A nanobody against the alkene monooxygenase ferredoxin

A tryptophan set in a run of acidic residues is the landmark of this site on the ferredoxin component of an alkene monooxygenase system from Pseudomonadota. The binder is a 115-residue nanobody, with residues numbered sequentially along each chain. Every structure and every verdict on binding here comes from computation, not experiment.

Target sequence: MNLHAPNAEQDDIEYVDVCAVDDLWDGEMDVFDVGEHEVLLVKHEGRFHAYDGICPHQSVSLVEGHLTEDGVLICKAHEWQFSVEGGQGINPANVCLQSFPLKVEGGRVLIGTEPLPKEGEA

Starting design: EVQLVESGGGLVQAGESLRLSCAASGSIAGFRVLGWYRQPPGKQREGVAAIRRDGEIRYAESVKGRFAISKANAKNTVYLQMNSLRPEDTAVYYCKVSMGTKQYWGQGTQVTVSS

Backbone model:
């Protein structure tokens, strides 16, 4: 379930410039090719979040779902719900979205090509 | 690759209307989001209106009730009808299309609203 922490100290993480900060509206989400992954980028309350774009329940893209004003991502299939803050499942509560490294530099949004490790690994 | 060309901008007086067009050089049938953005003089670019693939439409609060976004299904064209124009609507207007894993932007068209 949980993954090991990546070796971030060696700066091996490659970032992809996906868009400008103002290219998305607040409450908007979109998907981008980042390395070998389809990554969901969400803008909510002025902050960005990056997750694996494929819903963990089924191979359905999260971008086809819905983002509520309260920051709940709702998958189109079976309406699984996740908090935009960290990707933690709400219903069901025992799953979590896979996060990706994200930074904002010079008004640009950059996403790392390798997912972040999940909490709780040894 | 898709190229977007905006047209229909110009100089108008407050209270008048303009209709912007954004013609795509290829199919945009697979779009996820079609949108209009604007950059007022000396300010950051901001969203104006958007259509999602499911038909949901969103507007900036400052233009609600005055602007209308639409598309022509067979013409690969997005429109922005701008009514009751005000001097603060003065900006370069850009068309954006999100499709696949890419986003495409036009080069912009100037709208100037004089009092």

The tryptophan is the target's W25, and in the starting model the binder's Y37 and R58 rest against it. The target's D23 forms a salt bridge with binder R45, touches Y37 and W105, and takes backbone hydrogen bonds from Y37 and K96. Along the neighbouring strand, the target's D30 meets binder R32, S98 and Q103. Each step is compared with the working design, the best one so far, which begins as this starting design.

The first step sets R32M+R52I+T101I against the working design, and the predicted advantage lies with the working design by a wide margin. In CDR1, R32 pairs with the target's D30 and leans on V63. R52 in CDR2 only grazes the target's G27 and E28, as T101 in CDR3 grazes V31. The variant has no reliable binding position. Trading two positive charges and a hydroxyl for hydrophobic groups plausibly suits an acidic surface poorly, but no single change can be blamed.

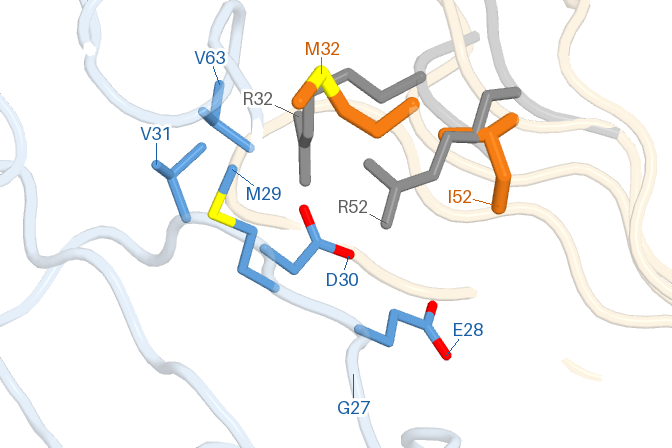
R32M and R52I, laid onto the earlier design's pose near target E28, D30 and V63, with old side chains in gray, new ones in orange and target residues in blue. The close-ups each come from a single predicted structure, whose polar contacts are dashed; some don't hold up in repeat predictions, and the text doesn't count them.

When R32H+R52E is applied, contact with the target should strengthen. Histidine keeps the contact with the target's V63 but gives up the salt bridge to D30, while E52 makes no lasting contact. Nearby in CDR2, binder R53 comes to lie against the target's E64. The shorter side chain at 32 may let the loops settle differently, though this step cannot separate the two changes. Both enter the working design.

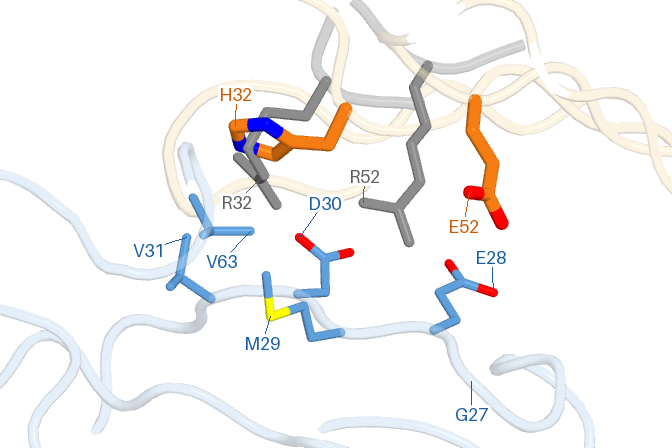
R32H and R52E beside the target's G27 to V31 stretch and V63.

The V33G+R53F+S98R variant's affinity is estimated to be far below that of the working design. Glycine in CDR1 removes the packing of V33 on the target's E28. Phenylalanine still touches the target's E64, but cannot make the hydrogen bonds that R53 gives to the backbone of V63 and E64. In CDR3, R98 replaces serine's hydrogen bond to the target's D30 with a salt bridge, and binder K96 gains one too, while H32 leaves V63. The new charge pairs apparently do not make up for what is lost.

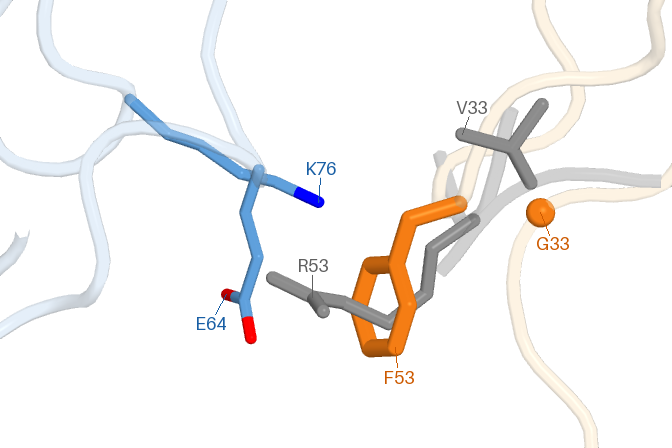
R53F and V33G, with the old binder laid onto the new pose and target E64 and K76 drawn.

With R58T in place, the target is predicted to be engaged much less well. R58, in CDR2, lies against the target's W25 and donates a hydrogen bond to the backbone of D26. With threonine, the model finds no convincing way to seat the binder. Arginine offers a long chain to cover an indole ring and a polar tip to reach beyond it, and threonine is probably too short for either job.

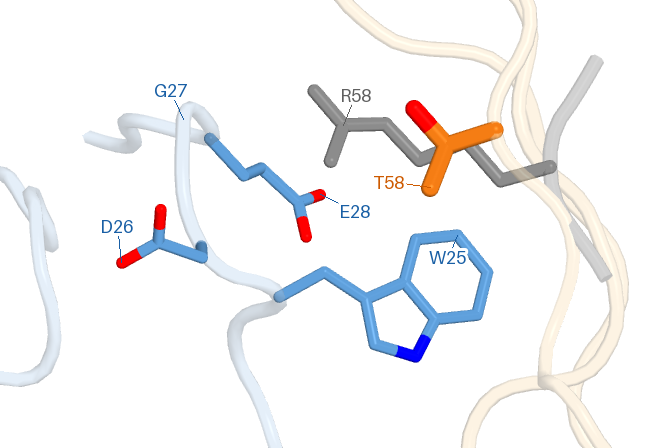
R58T beside target W25, D26, G27 and E28.

Comparing T101E with the working design, predicted binding strongly favors the working design. T101 now nestles among the target's V31, F32, D33 and E38, with a hydrogen bond to D33. Glutamate would remove that hydroxyl and bring a negative charge close to two acids, a likely reason that the variant has no dependable pose.

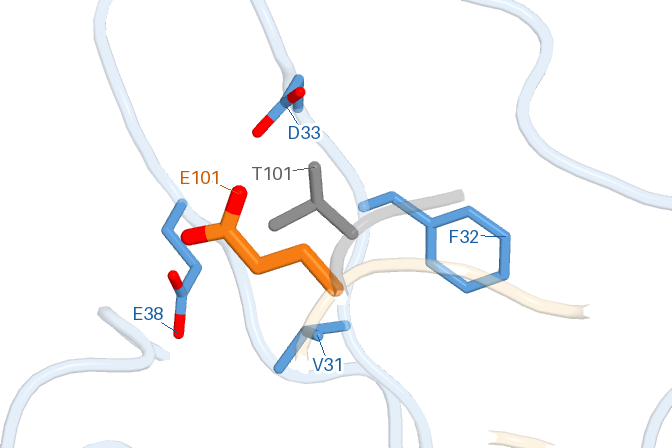
T101E beside target V31, F32, D33 and E38.

Under H32R+Q103I, contact with the target should weaken sharply. The restored arginine touches the target's V63 but does not recover its salt bridge. In CDR3, isoleucine keeps the packing on the target's F32 while losing glutamine's hydrogen bonds to D30 and the backbone of V31. Binder V33 also slips off the target's E28, and R53 off E64. Either the bulk at 32 or the missing amide at 103 could be responsible.

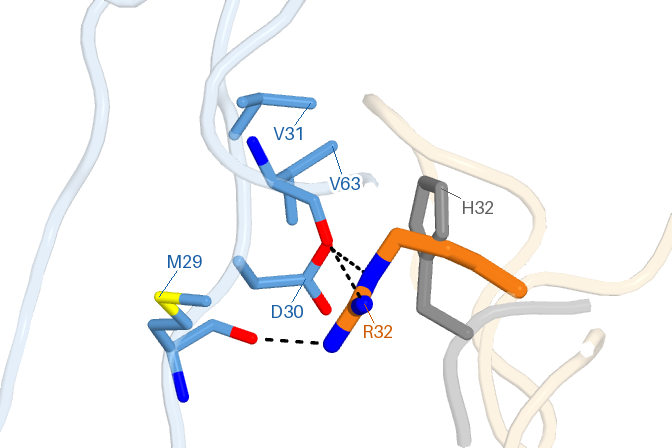
H32R beside target M29, D30, V31 and V63.

The E52R variant's affinity is estimated to be close to that of the working design, which keeps E52. Arginine gains a hydrogen bond to the backbone of the target's V63, while its neighbour R53 loses one to the backbone of E64, so the exchange looks even. This variant is also the starting design with only R32H, which suggests that histidine supplied the gain in the second step.

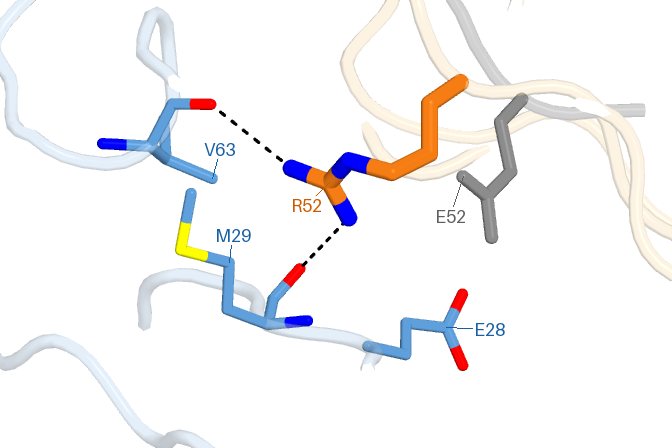
E52R with target E28, M29 and V63.

With R53H in place, the modelled binder engages the target less well. R53 packs against the target's E64 and hydrogen-bonds to the backbone of V63 and E64, on a short helix. Histidine holds none of these contacts, and binder V33 loses its hold on the target's E28 as well. The position seems to need arginine's reach and its hydrogen-bond donors.

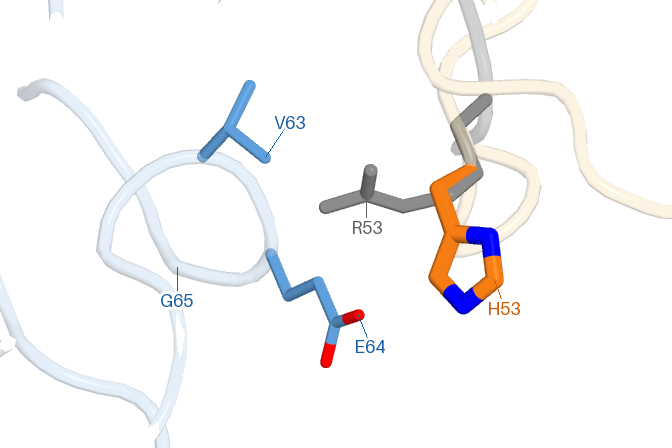
R53H beside target V63, E64 and G65.

In S98Q versus the working design, the working design has a large predicted advantage. Serine's hydroxyl bonds to the target's D30, and with glutamine no trustworthy complex emerges. Glutamine can also donate hydrogen bonds, so size is the likelier problem: a longer side chain may hold CDR3 away from the target's strand.

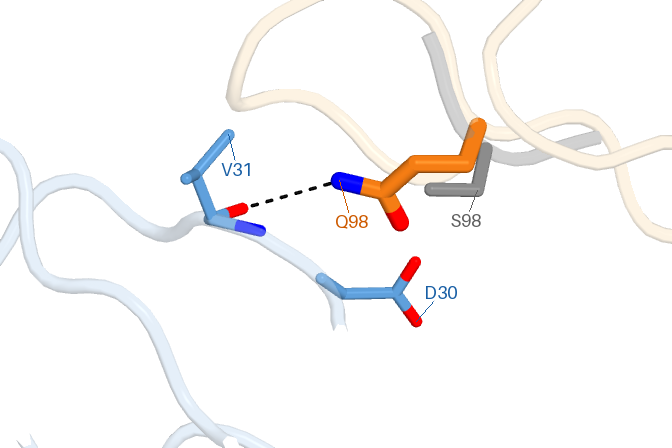
S98Q beside target D30 and V31.

When L34I+G100E is applied, contact with the target should stay about the same, and neither change is kept. Position 34 in CDR1 has no steady contact with either side chain, and position 100 in CDR3 only brushes the target's V31 before and after. Binder R53 loses its hydrogen bond to the backbone of the target's E64 at no evident cost. An acid is tolerated here, unlike at 101, presumably because it stays at the margin of the interface.

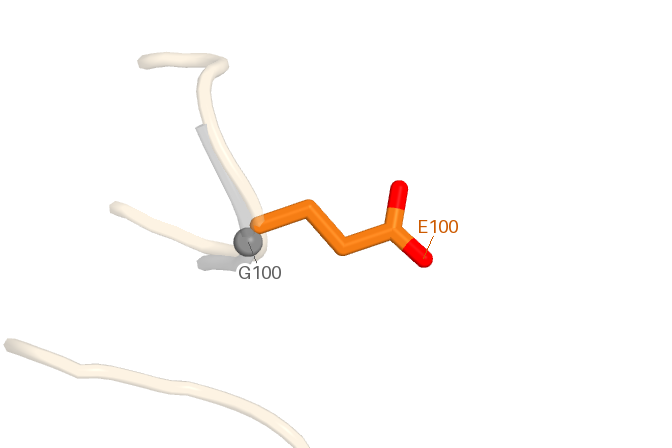
G100E, with no target residue close enough to be drawn.

For H32Y+S98G+T101R, estimated affinity falls far short of the working design's. The variant cannot be placed on the target with confidence. It puts a larger ring where H32 meets the target's V63, deletes the hydroxyl that bonds to D30, and replaces the one that bonds to D33 with a long charged side chain. The share of each is unknown, but a positive charge near the target's D33 and E38 does not rescue the combination.

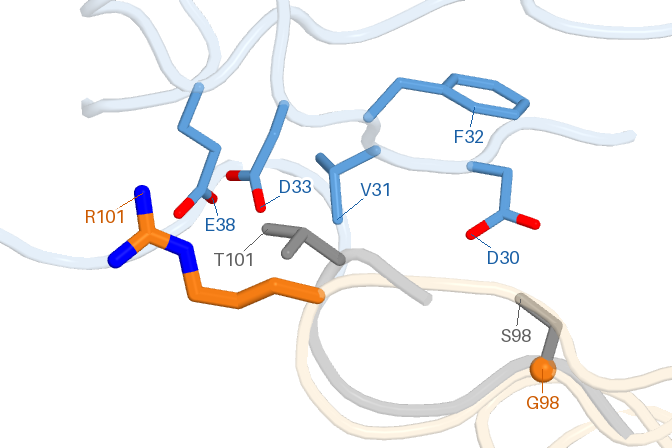
T101R and S98G, laid onto the earlier design's pose near target D30, V31, F32, D33 and E38.

With V33Y in place, the target is expected to be engaged better, and Y33 joins the working design. Valine only packs on the target's E28, whereas tyrosine keeps that packing and adds hydrogen bonds to E28 and W25. The framework adjusts too: binder Y37 trades its contacts with the target's D23 for a hydrogen bond to E28, R45 picks up D22, and A50 leaves W25. A longer side chain with a polar end seems to suit this spot.

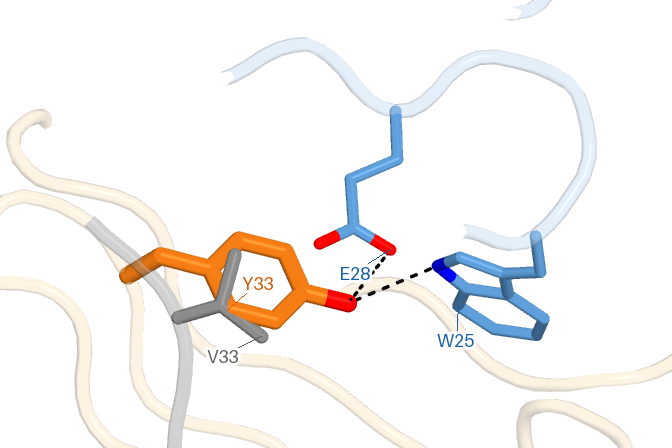
V33Y beside target W25 and E28.

Set Y33K+E52R+T101S against the working design, and the predicted advantage goes to the variant, so all three changes are carried forward. K33 still packs on the target's E28, now with a salt bridge to it and a hydrogen bond to the backbone of M29. R52 reaches the backbone of the target's E64 and G65. S101 keeps the hydrogen bond to the target's D33 and the packing on V31 and F32, but no longer touches E38. Binder Y37 moves from the target's E28 to D23 and W25, while K96 lets go of E28 and H32 of D30. Added positive charge fits this acidic face, though the gain belongs to the set as a whole.

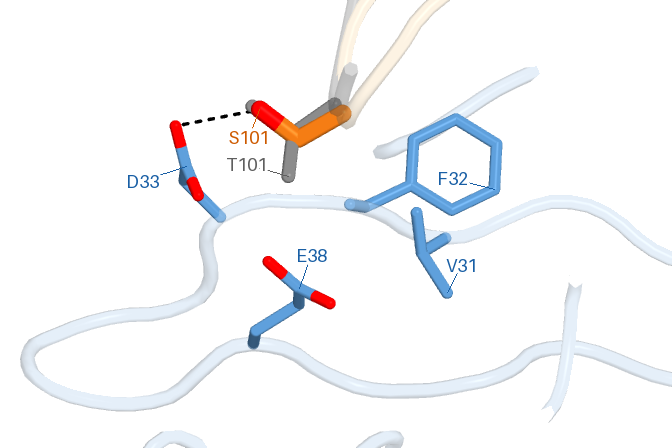
T101S beside target V31, F32, D33 and E38.

When R58N+K96W+S101H is applied, contact with the target should become much weaker. R58 by now has a salt bridge to the target's E28 alongside its contacts with W25 and D26. K96, at the base of CDR3, links the backbone of the target's D23 with the side chain of D30. The variant removes both charges, puts a ring in place of the hydroxyl at 101, and yields no credible pose. Any of these could be enough.

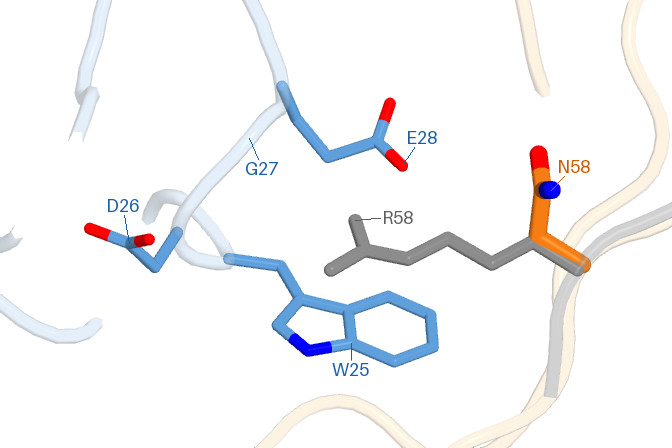
R58N, laid onto the earlier design's pose near target W25, D26, G27 and E28.

The S101T variant's affinity is estimated to be about level with that of the working design, so serine stays. Threonine keeps the hydrogen bond to the target's D33 and extends the packing to D33 and E38 without a clear benefit. The shared hydroxyl appears to be what counts. Since E52R was also neutral in an earlier background, the gain from Y33K+E52R+T101S probably comes from K33, alone or together with R52.

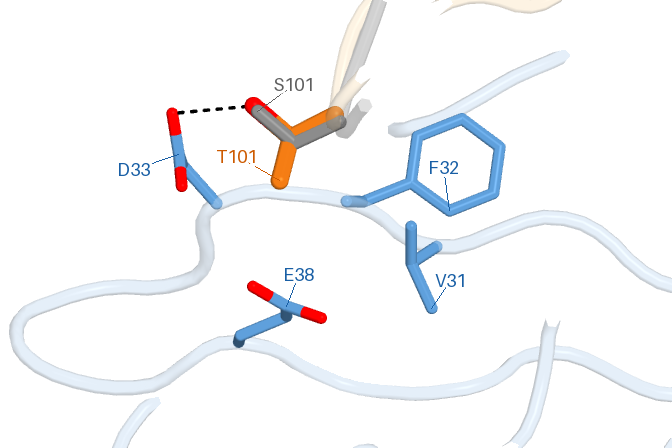
S101T beside target V31, F32, D33 and E38.

With S98R+S101W in place, predicted engagement of the target is far poorer. The two serines that bond to the target's D30 and D33 both give way to large side chains, and the binder no longer settles into a reliable position. Crowding against the strand is a reasonable inference, in line with S98Q.

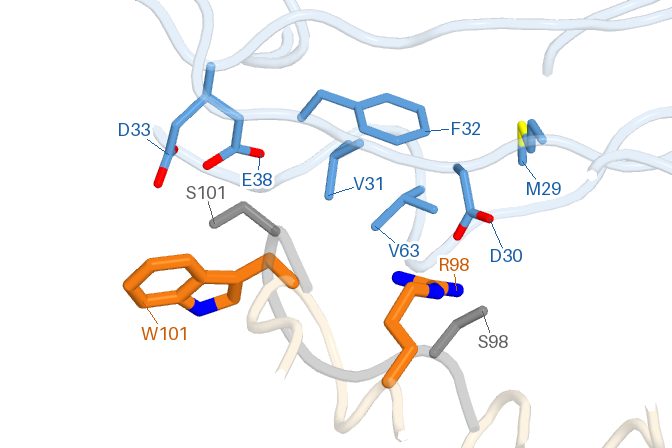
S101W and S98R along the target's M29 to D33 stretch, with E38 and V63.

Weighing D54Y+R58Q against the working design, the prediction heavily favors the working design. In CDR2, D54 hardly reaches the target's H66, and tyrosine instead packs on K76. Q58 still touches the target's W25 but loses the hydrogen bond to D26 and the salt bridge to E28. Binder Y37 and K96 turn to the target's E28 and H32 bonds to D30, while Y37 loosens its hold on D23 and W25, and R45 on D22. Although the tyrosine may contribute, the result agrees with R58T and suggests that touching W25 is not enough.

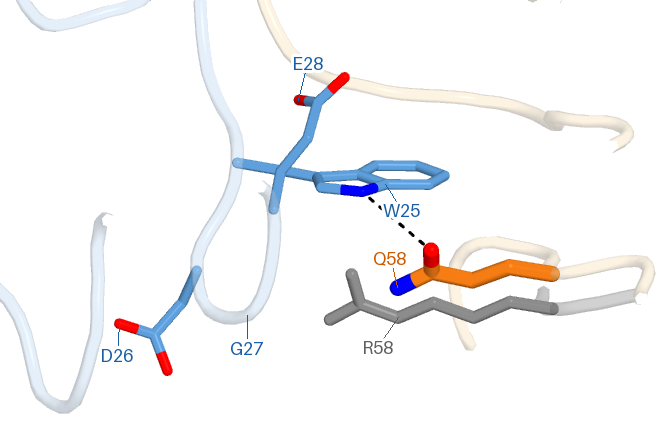
R58Q beside target W25, D26, G27 and E28.

The best design overall is the one produced by Y33K+E52R+T101S. It differs from the start by R32H+V33K+T101S, with position 52 back at arginine. Its modelled interface is confident, and it is predicted to bind far better than the starting design.

Final design: EVQLVESGGGLVQAGESLRLSCAASGSIAGFHKLGWYRQPPGKQREGVAAIRRDGEIRYAESVKGRFAISKANAKNTVYLQMNSLRPEDTAVYYCKVSMGSKQYWGQGTQVTVSS

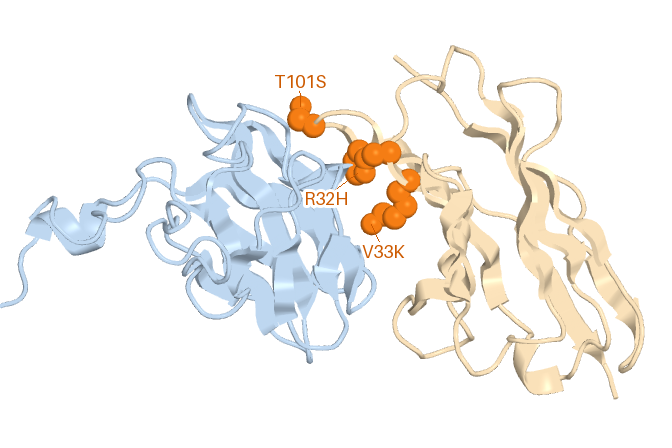
The whole final complex, with the target in pale blue, the binder in pale orange and the side chains that differ from the start as orange spheres.

For this target, the predictions favor long, positively charged side chains reaching into the acidic stretch around W25. On the binder, that means arginine at 58 to cover the target's W25 and reach D26 and E28, and lysine at 33 to pair with E28, with tyrosine also improving on valine there. Binder K96 spans the target's D23 and D30, while framework Y37, R45 and W105 hold the D22 to W25 segment, although none of these four was changed alone. At the target's V63 and E64, the predictions favor histidine at binder position 32 and arginine at 53, while 52 accepts either charge.

Along the target's D30 to D33 strand, they favor small hydroxyl side chains: serine at binder position 98 and serine or threonine at 101, with Q103 supplying further polar contact. Positions 34 and 100 tolerate the changes tried and gain nothing from them. The things to avoid are shortening R58 or R53, enlarging 98, and placing an acid or, probably, a bulky group at 101. Even on so acidic a surface, positive charge seems to help only where the side chain has room to fit.